# Mutating a nanobody against 6-carboxy-5,6,7,8-tetrahydropterin synthase

The target was bacterial 6-carboxy-5,6,7,8-tetrahydropterin synthase: MKLEVYREVQFSSAHRLRNYRGKCENLHGHNWRVRLFVTREKLDETGFVMDFKVLDAVLKDIMELLDHKDLNSLKEFETVNPTAENIALLVFRLAEEKISVIDKEAKVSKVCVWESDKSCAIVEA

The starting nanobody was: EVQLQASGGGLVQAGGSLRLSCAASRSISNVFLMGWYRQAPGKQRELVASIIRDDVTYYPDSVKGRFAISRDNAENTVYLQMNSLKPEDTAVYYCNTASSSSRQFWGQGTQVTVSS

The predicted pose of the binder on its target:
Amino acid sequence: MKLEVYREVQFSSAHRLRNYRGKCENLHGHNWRVRLFVTREKLDETGFVMDFKVLDAVLKDIMELLDHKDLNSLKEFETVNPTAENIALLVFRLAEEKISVIDKEAKVSKVCVWESDKSCAIVEA
Amino acid sequence: EVQLQASGGGLVQAGGSLRLSCAASRSISNVFLMGWYRQAPGKQRELVASIIRDDVTYYPDSVKGRFAISRDNAENTVYLQMNSLKPEDTAVYYCNTASSSSRQFWGQGTQVTVSS
């Protein structure tokens, strides 16, 4: 049986897709939505996978990198387009790094990034 | 680059209290995490407390309810209040910081010895 918890945040940033034919090759903005899922093999004594306040603090730190930015200007997107997929991969990596410093028994299991209400990229462990 | 100096260790009887301090050479108001770890002889270093953005705290089960982390951004200092100490808490205690890029910096340790 697998237990997961998640927290969700939003950020607002612009991007464009290099080497792409269409309107997305021009700079444009989205209200991006991000869910971070975390799992743990054995619950702690309080019965948590990870306290939601801790998850929120991790997400807040990640969002400071991404929010109110031109994503194409970030070093993380110098050589790859800031697609929903690549944003989800970046969030997954950053969350793994931050959570491992906090709690070595918790693991990131999934990140979902919505570019719009109907368009989502998912990274699973 | 941040230099960390931990102090406040010593010998205390079981059931007693100690307060550790960790002075930082640079501002700590914008770091991702400040933490306290401990290492007993022959054991791996383990986390005992962390304080994250917005003063969110985390404690492993072994110290939850007994230890409290806090910080004073004006003094660039992080504290660990240790109460109801047990002989099992005997260890060298280290403070660290982690940046938003998750690069960690470690201070020198301070010895805590809890006698029965």

All structures and binding effects were computed with a model, not measured. Numbering is sequential along each chain rather than by an antibody scheme, and residues belong to the nanobody unless marked as the target's.

The nanobody sat across a largely helical surface. F32 in CDR1 and I52 and V56 in CDR2 covered a nonpolar patch formed by target V54, A57, V58 and I102. Beside it, R53 made salt bridges to target D61 and E64, while S100 in CDR3 hydrogen-bonded to target D61 and K98.

## I52L, V56S and Y58F

I52 had touched target A57 and I102, V56 target K53, V54 and A57, and Y58 target I102 and D103. The mutant ranked far worse than the start and could not be placed reliably. Losing valine's nonpolar surface or tyrosine's hydrogen bond to target D103 may have contributed.

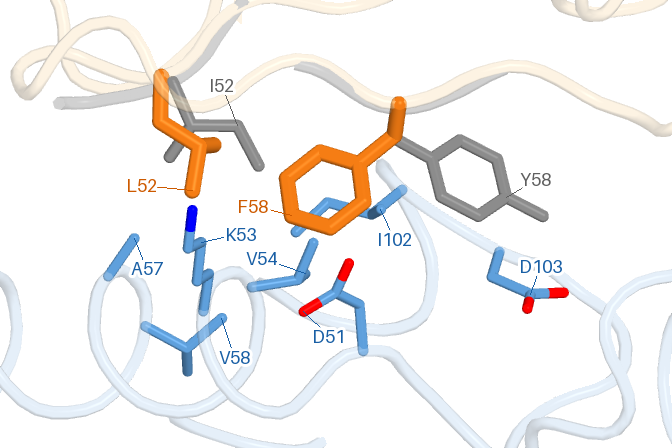
Y58F and I52L overlaid on the starting pose near target A57, I102 and D103, with old side chains gray, new ones orange and target residues blue. The close-ups each come from a single predicted structure, whose polar contacts are dashed; some don't hold up in repeat predictions, and the text doesn't count them.

## A98L and S102N

In CDR3, A98 had only grazed target V101, and S102 target E97 and K98. The pair was predicted to improve binding and became the current lead. L98 packed against target K98 and V101, while N102 hydrogen-bonded to target E97, K98 and the L94 backbone. The longer side chains probably bridged gaps, outweighing losses such as Y37's hydrogen bond to target V101.

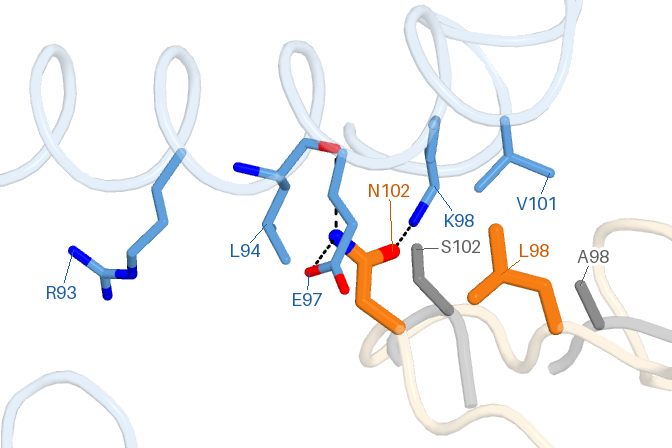
S102N and A98L beside target L94, E97, K98 and V101.

## D54Y, Y58D and S100L

D54 had formed a salt bridge with target K60, Y58 a hydrogen bond with target D103, and S100 another with target D61. This mutant scored far below the lead, with no dependable pose. Giving up these polar pairings together may have been too costly.

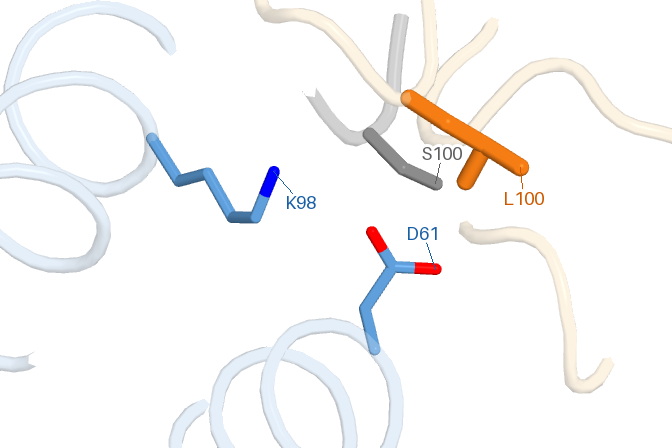
S100L beside target D61 and K98.

## D54S and S100R

These mutations replaced the side chains paired with target K60 and D61, respectively. The mutant ranked worse than the lead. R100 gained a salt bridge to target E64, but S54 merely brushed target A57 and Y58 lost its hydrogen bond. The new bridge apparently did not repay the losses.

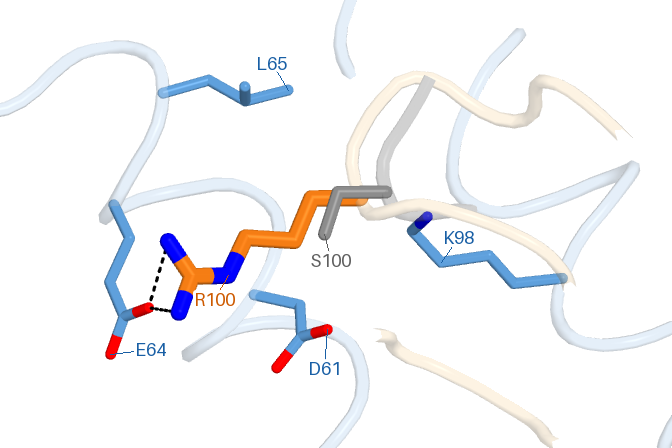
S100R among target D61, E64, L65 and K98.

## Y58E and L98I

Y58 had rested on target I102 and D103, and L98 on target K98 and V101. The changes were predicted to impair binding severely. No trustworthy pose emerged to show whether the added charge or the altered branching was responsible.

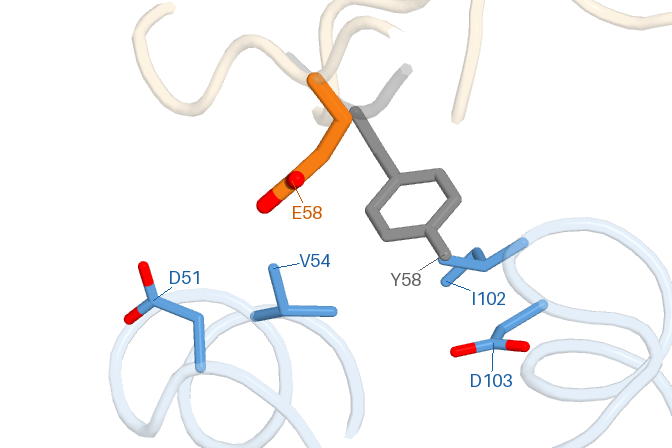
Y58E near target D51, V54, I102 and D103.

## V31M, Y58E and S101Y

Y58, the partner of target I102 and D103, changed again, alongside V31 and S101, which had no steady contacts. Scoring above the lead, this mutant replaced it.

Y101 reached target L65 and E76, and S100 also gained contact with target L65. E58 lay against target V54 and I102 but near the like charge of target D51. M31 stayed unengaged, and N102 lost its hydrogen bond to target E97. The new aromatic packing plausibly drove the gain, although it was not tested alone.

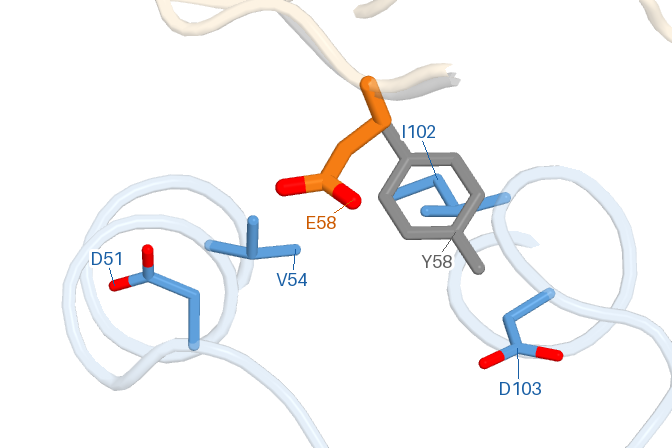
Y58E with target D51, V54, I102 and D103.

## F32R, I52M and Y101F

F32 had nestled among target V58, D61, K98 and I102. I52 had touched target V54, A57 and I102, and Y101 target L65 and E76. Affinity was expected to fall sharply, and the pose was uncertain. Putting arginine's charge into a partly nonpolar site was one likely cost.

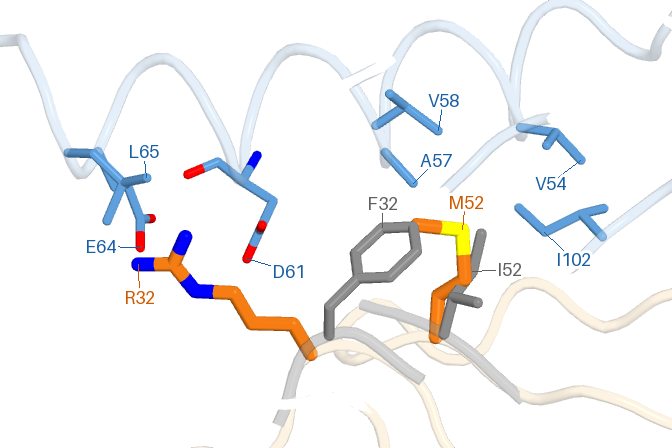
F32R and I52M overlaid on the lead's pose near target A57, V58, D61 and I102.

## F32Y, R53L and N102F

Here F32's site by target V58 and I102 was altered along with R53's bridges to target D61 and E64 and N102's hydrogen bonds to target L94 and K98. The mutant ranked far below the lead and found no convincing placement. Lost polar bonds, or an extra hydroxyl in a snug site, could explain this.

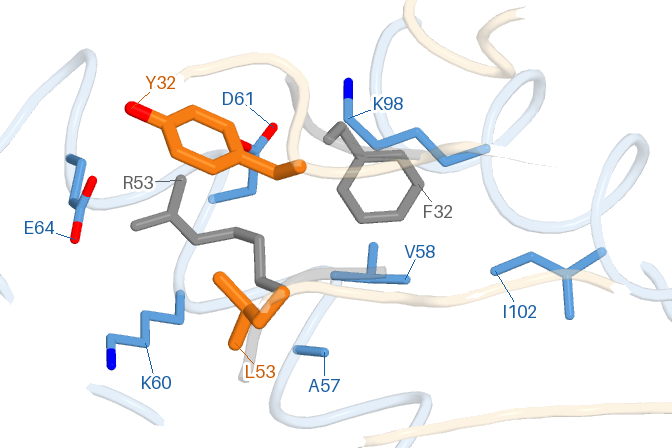
F32Y and R53L overlaid on the lead's pose near target V58, D61 and E64.

## D54W, S99V and Y101F

D54 had paired with target K60, S99 had skimmed target K98, and Y101 had covered target L65 and E76. Predicted binding was much poorer than the lead's. Without a reliable pose, the contacts offered no explanation.

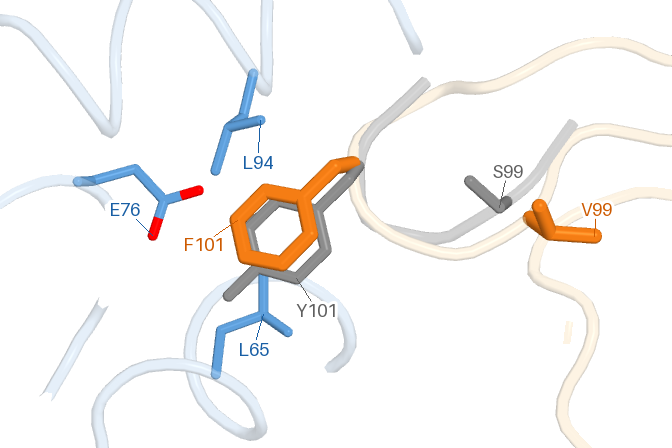
Y101F and S99V near target L65, E76 and L94.

## I52L, D54Y and S99T

I52 had lain on target V54, A57 and I102, D54 had bridged to target K60, and S99 had hardly met target K98. This combination ranked better and was carried forward as the lead.

Y54 packed against target A57 and K60, L52 kept target A57 and I102, and T99 remained marginal. A ring against lysine's nonpolar stem may have offset the loss of both D54's bridge and R53's bridge to target E64. I52L and D54Y had each appeared in much poorer mutants, so accompanying mutations evidently mattered.

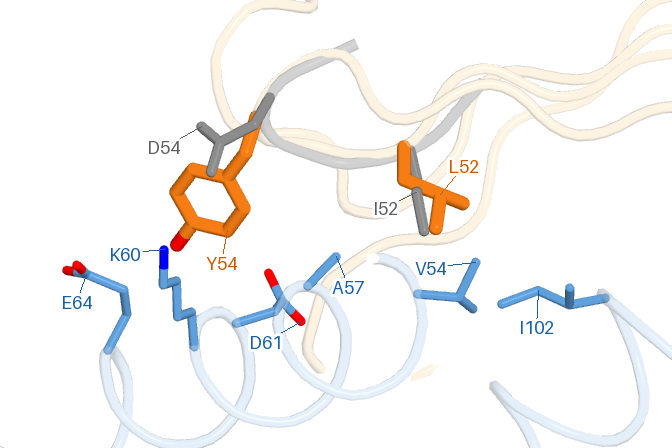
I52L and D54Y beside target A57, K60 and I102.

## F32M, R53S and Y54F

F32 had filled the site by target V58 and I102, R53 had retained its bridge to target D61, and Y54 had touched target A57 and K60. The mutant scored far below the new lead, its placement unresolved. Removing both the F32 ring and the R53 charge was a plausible cause.

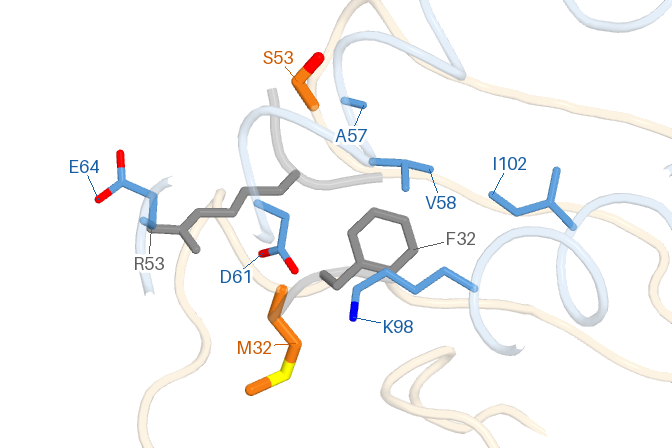
F32M and R53S overlaid on the lead's pose near target V58, D61 and I102.

## F32P, Y54P and L98T

All three old residues had supplied packing: F32 around target V58, Y54 on target A57 and K60, and L98 on target K98 and V101. The mutations were expected to reduce affinity greatly, and no clear pose formed. The smaller residues probably left gaps, and proline may have distorted the loops.

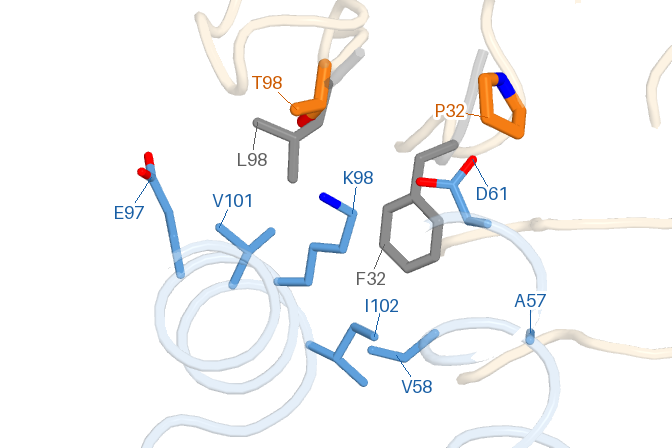
F32P and L98T overlaid on the lead's pose near target V58, K98, V101 and I102.

## Y54D, E58Y and Y101S

These mutations restored starting residues where Y54 had touched target A57 and K60, E58 target V54, and Y101 target L65 and E76. The result ranked far worse than the lead. D54 regained its bridge to target K60 and Y58 its hydrogen bond to target D103, but S101 made no steady contact and S100 lost target L65. This suggested that packing by Y54 and Y101 together outweighed the restored polar bonds.

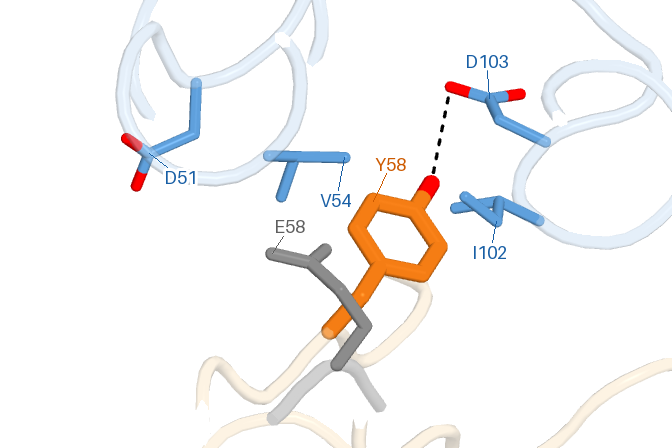
E58Y near target D51, V54, I102 and D103.

## F32L, Y54P and S100G

F32 had sat by target V58 and I102, Y54 by target A57 and K60, and S100 by target D61, L65 and K98. A large loss of binding was predicted, with no settled pose. Removing two rings and serine's hydroxyl, or changing backbone flexibility, may have been responsible.

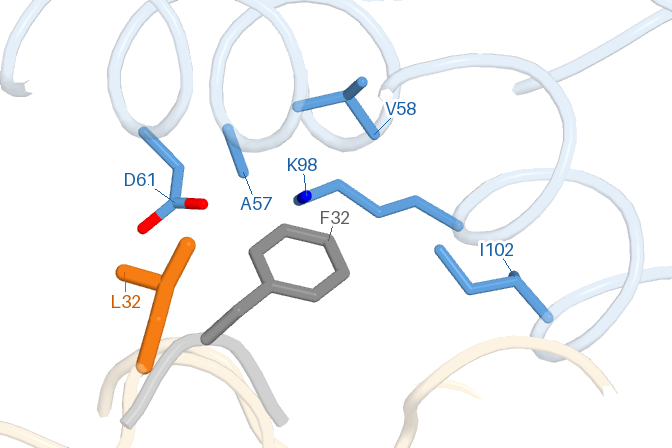
F32L overlaid on the lead's pose near target V58, D61, K98 and I102.

## T99L and S100E

T99 had only brushed target K98, whereas S100 had hydrogen-bonded to target D61. The pair scored far below the lead and could not be positioned with confidence. Glutamate may have been repelled by target D61, though a cost from L99 was also possible.

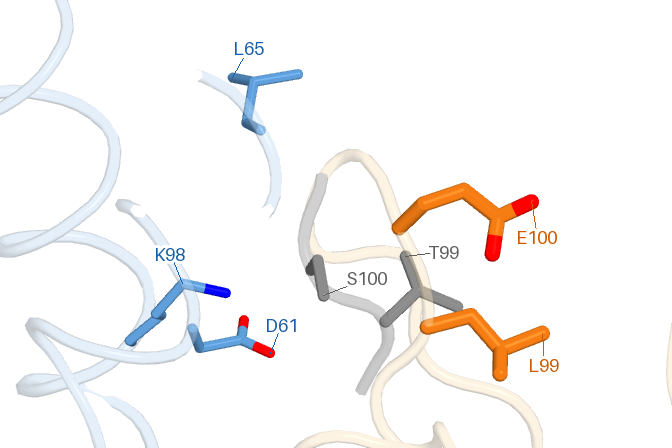
S100E and T99L beside target D61, L65 and K98.

## Y54D and Y101R

Y54 had covered target A57 and K60, and Y101 target L65 and E76. Replacing both was predicted to impair binding heavily and left the pose in doubt. Charged side chains apparently could not stand in for the rings, despite opposite charges nearby.

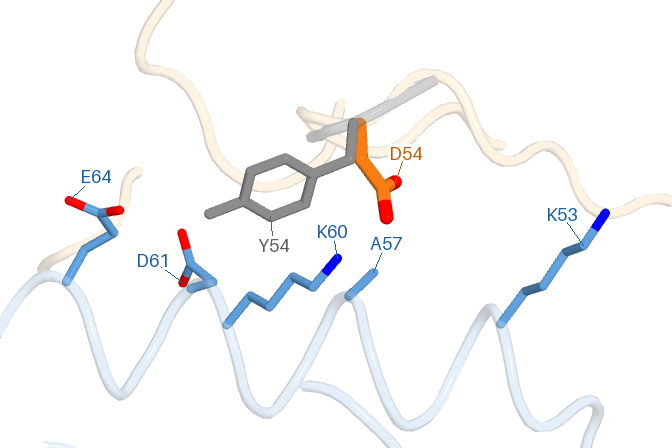
Y54D overlaid on the lead's pose near target A57, K60 and D61.

## The final design

The best design was the lead produced by I52L, D54Y and S99T: EVQLQASGGGLVQAGGSLRLSCAASRSISNMFLMGWYRQAPGKQRELVASILRYDVTEYPDSVKGRFAISRDNAENTVYLQMNSLKPEDTAVYYCNTLTSYNRQFWGQGTQVTVSS

It carried V31M, I52L, D54Y, Y58E, A98L, S99T, S101Y and S102N, ranked far better than the start, and had a confidently predicted interface.

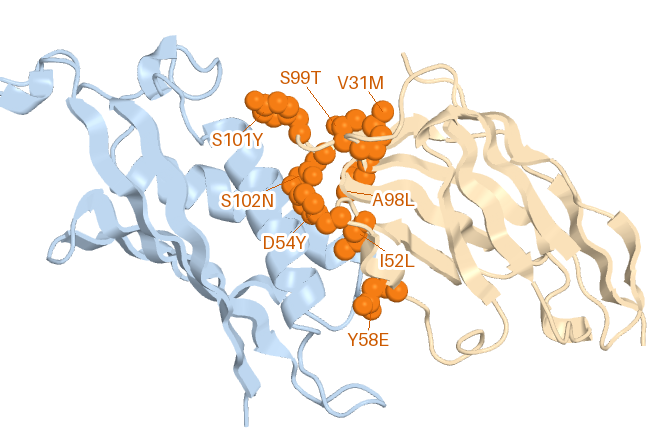
The final complex, with the target pale blue, the nanobody pale orange and side chains that differ from the start as orange spheres.

## What this target wants from a binder

The predictions favored broad nonpolar and aromatic coverage of the helices: F32 on target V58 and I102, aliphatic residues at 52 and 56 near target A57 and V54, L98 on target K98 and V101, and tyrosines at 54 and 101 on target K60 and L65, respectively. Polar support came from R53 and a small S100 at target D61, and from N102 at target L94 and K98.

Every mutant that replaced F32, R53, L98 or S100, or introduced proline, ranked lower, so the predictions argued against those changes and against trading packing for salt bridges. M31, E58 and T99 were retained without clear evidence of benefit. Because mutations always came in groups, each positional preference remains an inference.